Client: I have a nanobody designed against a bacterial DUF1573 domain-containing protein.

The target is: MEPQVAVRQISAKRVATGTWTTEWEIRNLGAASLKILAARFPHGKFRWQELEFAPAIDLGSKEARKLKLEVRCEEPAGAEVENAFLILRVLQREEPWLILARLRVRVSEDGAPATTTELITAQRVGFSSQRAGG

The starting nanobody is: QVQLVESGGGLVQAGGSLRLSCAASGSPVSTAINGWYRQAPGKQRELVATILPNGTTLYADSVKGRFTISRDNAKNTVYLQMNSLKPEDTAVYYCRHIRLRGRSSTSYWGQGTQVTVSS

Predicted complex (target, then binder):
């Protein structure tokens, strides 16, 4: 029942010193449609505040979408950052979930972050005070 | 073998506070995704708070500003400080430990601790 996705970085382009536009492919591996509401990179060495999508991004079963997300990464060339995350806030069947993509970041010679997605976990987030059918 | 023991639940009046503890053995909390979930009668289990290996914390909207997740790596224990409790916070609270090994993970759950908030 939990959402199943694949997440990978396609590219990074410098927009300012230490700031990159990264492109990501997000694929829905499950049978249920998803709505992607927001994305964030938590604080640390690979960080960006939450970006809410208006409108939410529809991602049908087995579909993929490309997203462009900004990130701050100021680490020197050759550095590795473990346990970085891309966090997606999604709806599946109107139920909210967090998708946590654990990333390993390797900083290229030009300073650009190149990531590998090591693991994806999903965490169900409850609705306040509302009951189904009622 | 990984084991989790929750404690600190109980009965409290609305507006009160409780601190839950989750003592882990067999796997360091510092390298795992640790979290607290809750399940009220007739509802699905839901995330309350999580703390990532790098120390980042995440909260359900319903508890932001009232609950704080933290950990003590030396004691290998994860905490949930719950302030300004409301009757709708009444639930069994479970700690979850997601052990990360390379490209795989194993999820462990505690047995749960009851929190009851009376009006």
């Amino acid at each position: 029942m939990e959402p199943q996705v694949a997440v990978r970085q396609i590219s990074a382009k410098r927009v300012a010193t230490g700031t990159w536009t990264t492109e990501w492919e997000i694929r829905n591996l499950g049978a249920a449609s998803l709505k992607i509401l927001a994305a964030r990179f938590p604080h640390g060495k690979f960080r960006w505040q939450e970006l809410e999508f208006a409108p939410a991004i529809d991602l049908g079963s087995k579909e993929a979408r490309k997203l462009k997300l900004e990130v701050r990464c100021e680490e020197p060339a050759g550095a590795e950052v473990e346990n970085a995350f891309l966090i997606l806030r999604v709806l599946q069947r109107e139920e909210p979930w967090l998708i946590l993509a654990r990333l390993r970041v390797r900083v290229s010679e030009d300073g650009a972050p190149a990531t590998t997605t090591e693991l994806i976990t999903a965490q169900r987030v409850g609705f306040s005070s509302q009951r189904a059918g009622g | 073998q990984v084991q989790l023991v929750e404690s600190g639940g109980g009965l409290v009046q609305a507006g009160g506070s409780l601190r839950l503890s989750c003592a882990a053995s067999g796997s360091p909390v510092s390298t795992a995704i640790n979290g607290w979930y809750r399940q009220a009668p007739g509802k699905q289990r839901e995330l309350v708070a999580t703390i990532l290996p790098n120390g980042t914390t995440l909260y359900a909207d319903s508890v932001k500003g009232r609950f704080t997740i933290s950990r003590d790596n030396a004691k290998n224990t994860v905490y949930l400080q719950m302030n300004s409790l409301k009757p709708e916070d009444t639930a069994v609270y479970y700690c979850r430990h997601i052990r990360l090994r390379g490209r795989s993970s194993t999820s462990y759950w505690g047995q749960g601790t009851q929190v009851t908030v009376s009006s």

How does it sit, numbering each chain sequentially rather than by an antibody scheme?

Consultant: The structures are modelled, so every effect on binding is a prediction, not a measurement. The binder lies across the target's strands. Its Ile33 in CDR1 and Leu52 and Pro53 in CDR2 gather around target Phe85, while its Leu58 meets target Ile87. CDR3 reaches target Arg102, Thr117 and Leu119, and framework Leu47 forms a backbone hydrogen bond with target Arg124.

Client: What do T56S and L58I do together? In CDR2, Thr56 rests against target Pro42, and Leu58 against target Ile87.

Consultant: The pair is predicted to be beneficial and is carried forward. Ser56 hydrogen bonds to the backbone of target His43, and Ile58 touches target Ile87 and Leu98. Binder Thr50 gains a hydrogen bond to target Gln123, while binder Leu52 loses target Leu100. Either edit could account for the gain.

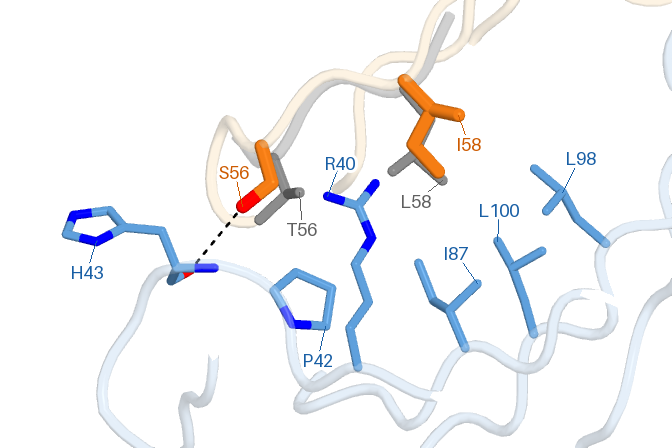
T56S and L58I near target Pro42, His43, Ile87 and Leu98, with old side chains gray, new ones orange and target residues blue. In every panel, a dashed line is a polar contact in that particular model; the discussion ignores those that don't recur across predictions.

Client: And P28S? That CDR1 proline has no steady target contact.

Consultant: It is predicted to be neutral, so Pro28 stays. Serine makes no lasting contact either, probably because the position lies away from the interface. Binder Ile58 loses target Leu98 without apparent cost.

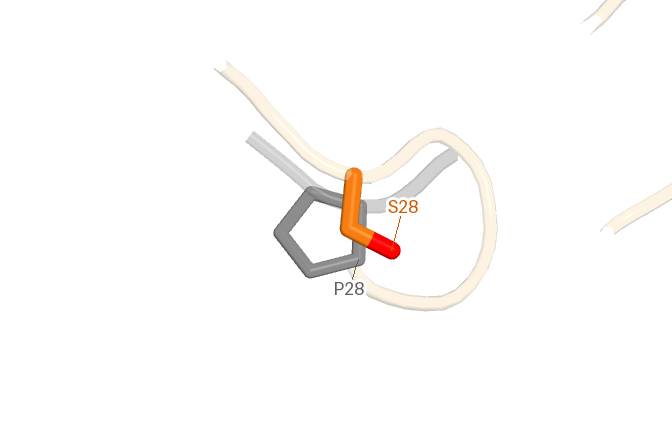
P28S, with no target residue near enough to draw.

Client: In CDR3, Ser104 grazes target Leu119 and Ser105 lies against it. What about S104T with S105K?

Consultant: This variant is far inferior by the score to the best design so far, and it cannot be placed reliably on the target. A long, charged lysine may fit poorly against leucine, but its effect is not separated from the threonine's.

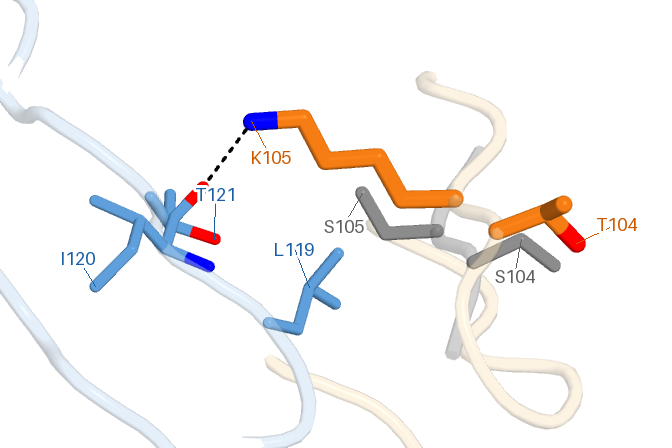
S104T and S105K beside target Leu119, Ile120 and Thr121.

Client: What about I58Q alone, where isoleucine touches target Ile87 and Leu98?

Consultant: It is expected to reduce affinity sharply, and no dependable binding mode emerges. Glutamine brings a polar amide to a hydrophobic patch, where it would probably shed water without gaining hydrogen bonds in return.

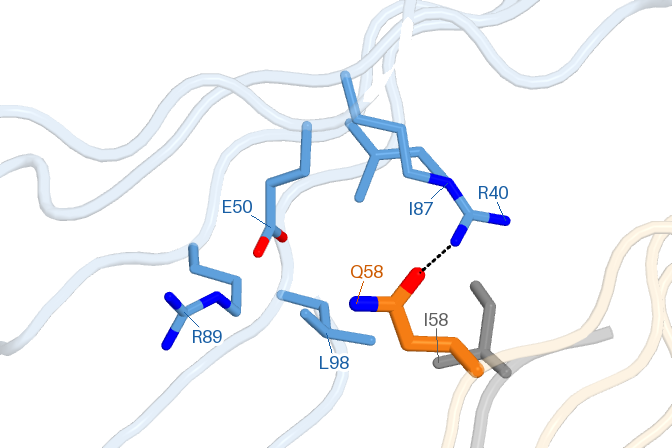
I58Q near target Arg40, Ile87 and Leu98.

Client: How does L52D with R101G fare? Leu52 contacts target Pro42 and Phe85, while Arg101 in CDR3 has no steady partner.

Consultant: The variant is predicted to bind much more weakly, and its placement is uncertain. Burying aspartate's charge against a phenyl ring is likely costly, though glycine could also loosen CDR3.

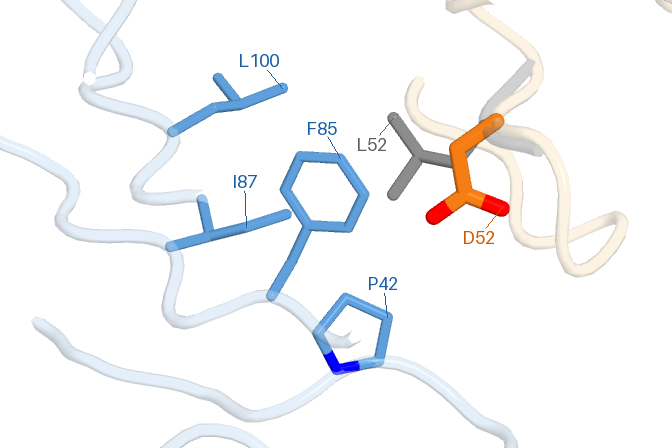
L52D, overlaid on the earlier design's pose, near target Pro42 and Phe85.

Client: Suppose that leucine takes L52V instead, together with L100E? Binder Leu100, in CDR3, leans on target Arg102.

Consultant: Together they are predicted to be strongly deleterious, with no trustworthy pose. Glutamate might seem a natural partner for arginine, but leucine may be using the nonpolar part of that side chain. Valine may also be too short at position 52.

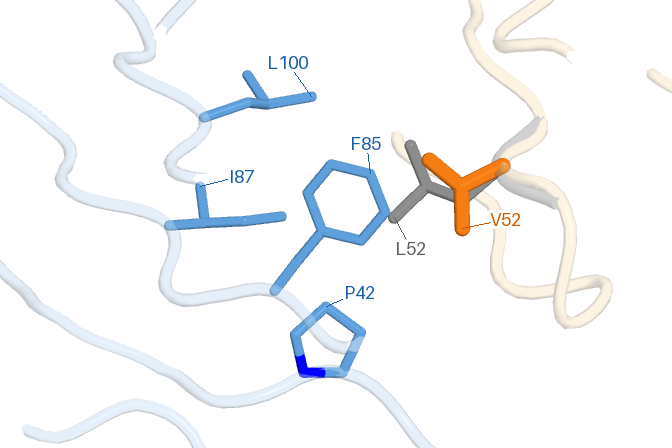
L52V, overlaid on the earlier design's pose, near target Phe85 and Ile87.

Client: What of I58A with R96L? Ile58 meets target Ile87 and Leu98, and Arg96 in CDR3 just brushes target Ala122 and Gln123.

Consultant: By the score, this is far inferior, and the model settles on no clear arrangement. Alanine probably leaves the hydrophobic patch uncovered, although losing the arginine may matter too.

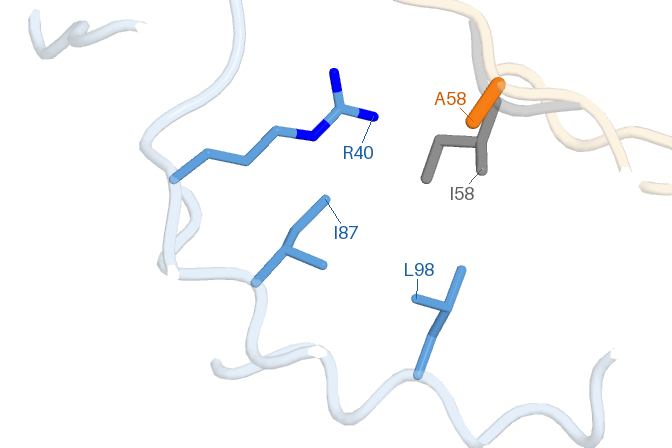
I58A, overlaid on the earlier design's pose, near target Arg40, Ile87 and Leu98.

Client: And I33S with I58K? These isoleucines touch target Phe85 and the target's Ile87 patch, respectively.

Consultant: Much weaker binding is predicted, with no reliable contacts to inspect. Both edits put polar groups where hydrocarbon met hydrocarbon, so either could be responsible.

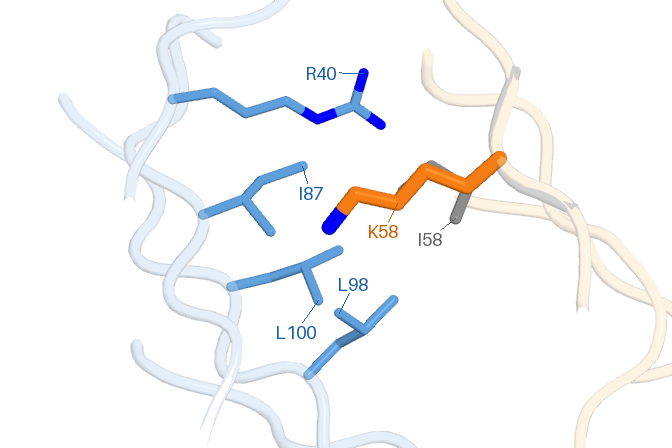
I58K, overlaid on the earlier design's pose, near target Arg40, Ile87 and Leu98.

Client: What does I33V do alone, at that same contact with target Phe85?

Consultant: It is expected to reduce affinity greatly, and the pose becomes uncertain. Valine is still hydrophobic and only one carbon smaller, which suggests that this contact depends on isoleucine's full reach.

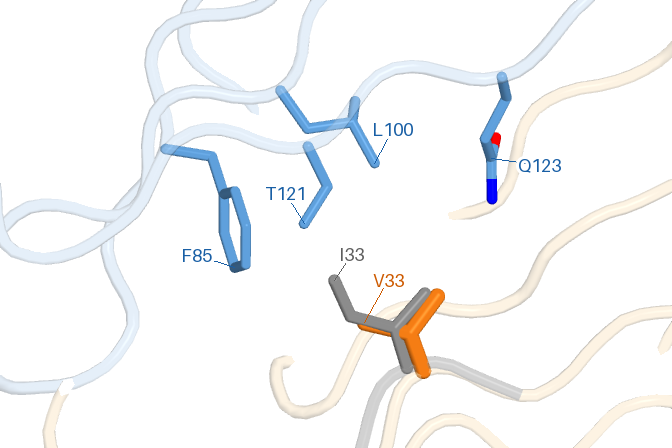
I33V near target Phe85, Leu100, Thr121 and Gln123.

Client: How about I98L? Binder Ile98, in CDR3, only skims target Gln123.

Consultant: The variant is superior by the score and becomes the best design so far. The new leucine rests against target Thr121. It has the same atoms as isoleucine but branches farther from the backbone, which may suit this surface better.

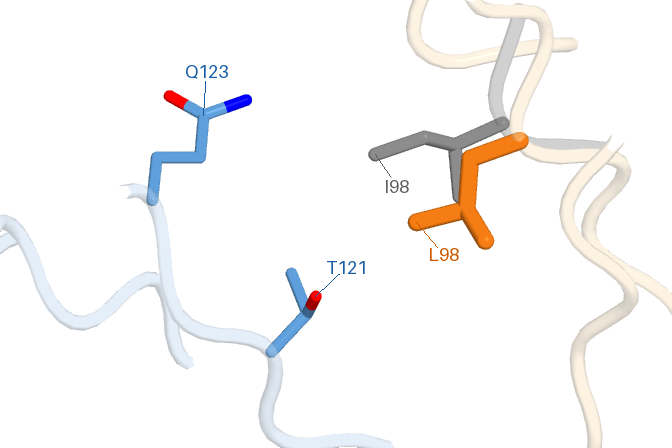
I98L beside target Thr121 and Gln123.

Client: What happens with P53A and S105R? Pro53 sits against target Asn83 and Phe85, and Ser105 against target Leu119.

Consultant: The prediction is strongly deleterious, with no well-defined complex. Alanine may give up proline's packing and loop rigidity, while arginine may crowd a site that accommodates serine. Neither edit is tested alone.

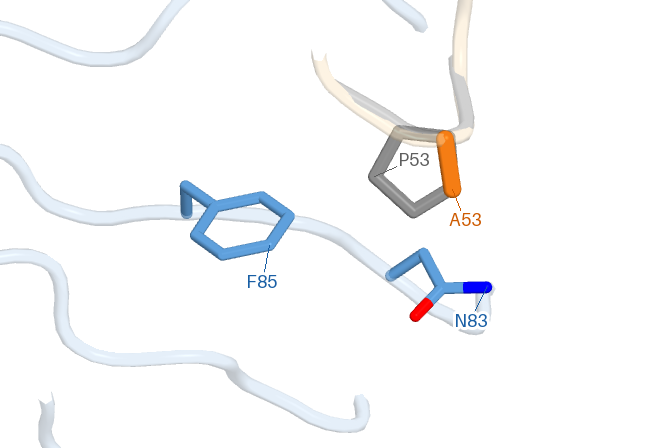
P53A, overlaid on the earlier design's pose, near target Asn83 and Phe85.

Client: And L100I? Binder Leu100 now touches both Arg102 and Leu119 of the target.

Consultant: This variant is predicted to bind more tightly, so the edit is kept. Isoleucine has the same partners, so the contacts do not explain the gain. Its branching near the backbone might steady the loop.

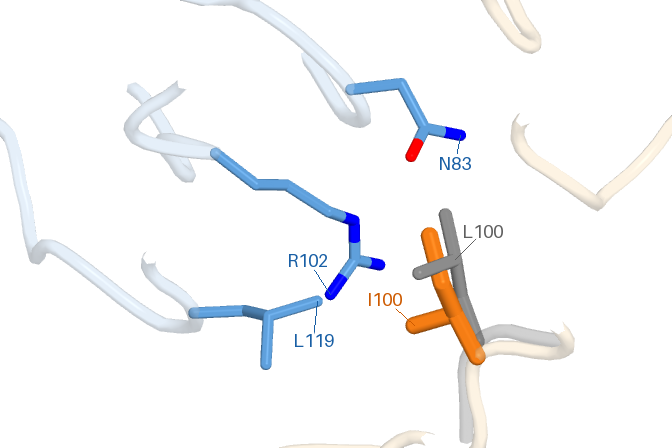
L100I near target Asn83, Arg102 and Leu119.

Client: What about S56T with S107D? Ser56 now touches target Pro42 and hydrogen bonds to its backbone, while Ser107 in CDR3 has no steady contact.

Consultant: The pair is far inferior by the score. Threonine keeps both interactions and aspartate finds no partner, but binder Ile58 loses target Ile87. That loss may contribute, though it cannot be assigned to either edit.

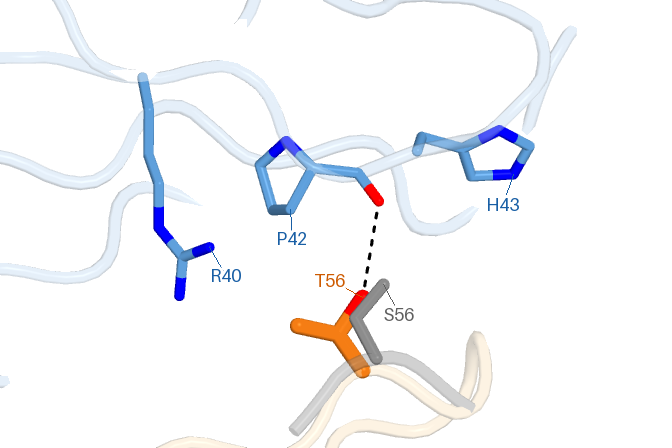
S56T near target Arg40, Pro42 and His43.

Client: Consider L52A with N54D in CDR2. Leu52 contacts target Phe85, while Asn54 touches target His43 and hydrogen bonds to the backbone of target Asn83.

Consultant: A large reduction in affinity is expected, and the binder's position is unresolved. Alanine probably covers less of the ring, and aspartate lacks the amide with which asparagine can donate a hydrogen bond.

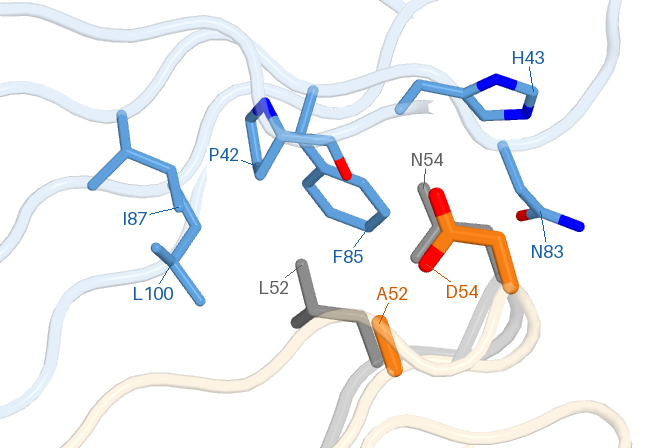
L52A and N54D, overlaid on the earlier design's pose, near target His43, Asn83 and Phe85.

Client: And T50S with G55D, also in CDR2? Thr50 touches and hydrogen bonds to target Gln123, while Gly55 has no steady partner.

Consultant: These edits are expected to enhance affinity, and both join the best design so far. Ser50 keeps the hydrogen bond without the packing, and Asp55 makes no lasting contact. The contacts offer no clear reason for the gain.

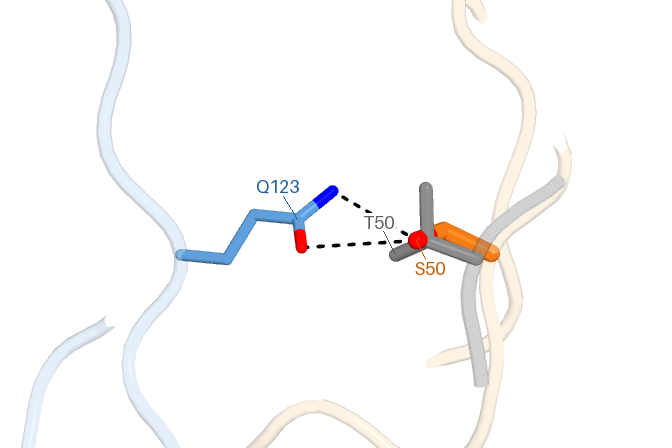
T50S beside target Gln123.

Client: How do L52M and S56P fare? Leu52 lies against target Phe85, and Ser56 against target Pro42.

Consultant: The variant is predicted to bind far more weakly. Yet Met52 reaches target Pro42, Phe85, Ile87 and Leu100, Pro56 retains target Pro42, and Ile58 gains target Leu98. Binder Asn54 shifts its hydrogen bond from the backbone of target Asn83 to that of Glu82, and binder Arg103 loses target Glu118. Proline or methionine may distort CDR2, so broader contact need not mean a better fit.

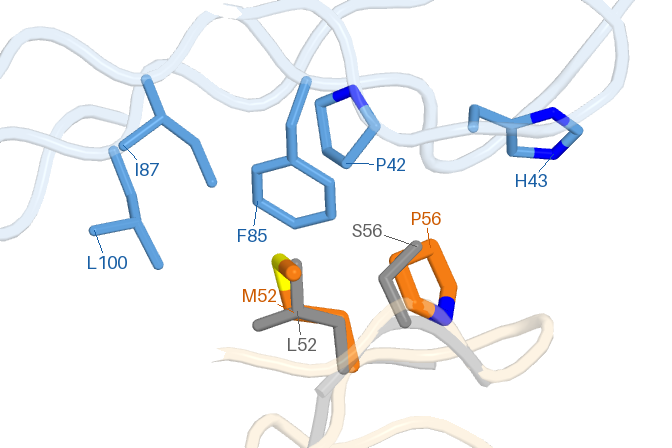
L52M and S56P near target Pro42, Phe85, Ile87 and Leu100.

Client: Which design is best overall?

Consultant: The one carrying T50S, G55D, T56S, L58I, I98L and L100I. It is far superior to the start by the score, and its interface is modelled with confidence.

Its sequence is: QVQLVESGGGLVQAGGSLRLSCAASGSPVSTAINGWYRQAPGKQRELVASILPNDSTIYADSVKGRFTISRDNAKNTVYLQMNSLKPEDTAVYYCRHLRIRGRSSTSYWGQGTQVTVSS

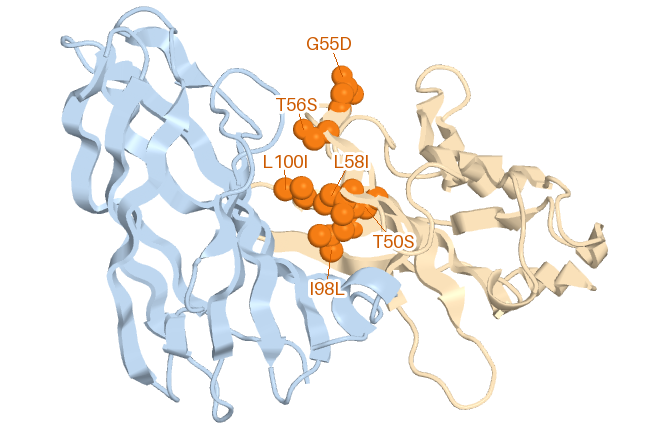
The final complex, with the target pale blue, the binder pale orange and side chains that differ from the start as orange spheres.

Client: So what does this target want from a binder?

Consultant: The predictions favor closely fitted hydrophobic side chains: binder Ile33, Leu52 and Pro53 around target Phe85, and binder Ile58 against target Ile87 and Leu100. In CDR3, they favor leucine at 98 against target Thr121 and isoleucine at 100 against target Arg102 and Leu119, where even branching matters.

Around that core, the favored design uses small polar residues: Ser50 at target Gln123, Asn54 at target Asn83, Ser56 at target Pro42 and Ser105 at target Leu119. It also keeps hydrogen bonds from unedited positions, with binder Gln44 and Leu47 holding target Arg124, and binder Gly102 and Arg103 holding target Arg102 and Thr117.

The clearest things to avoid are shortening binder Ile33 and making position 58 polar. Paired edits argue, less directly, against replacing binder Leu52 or Pro53, placing proline at 56, or putting charged side chains at 100 or 105.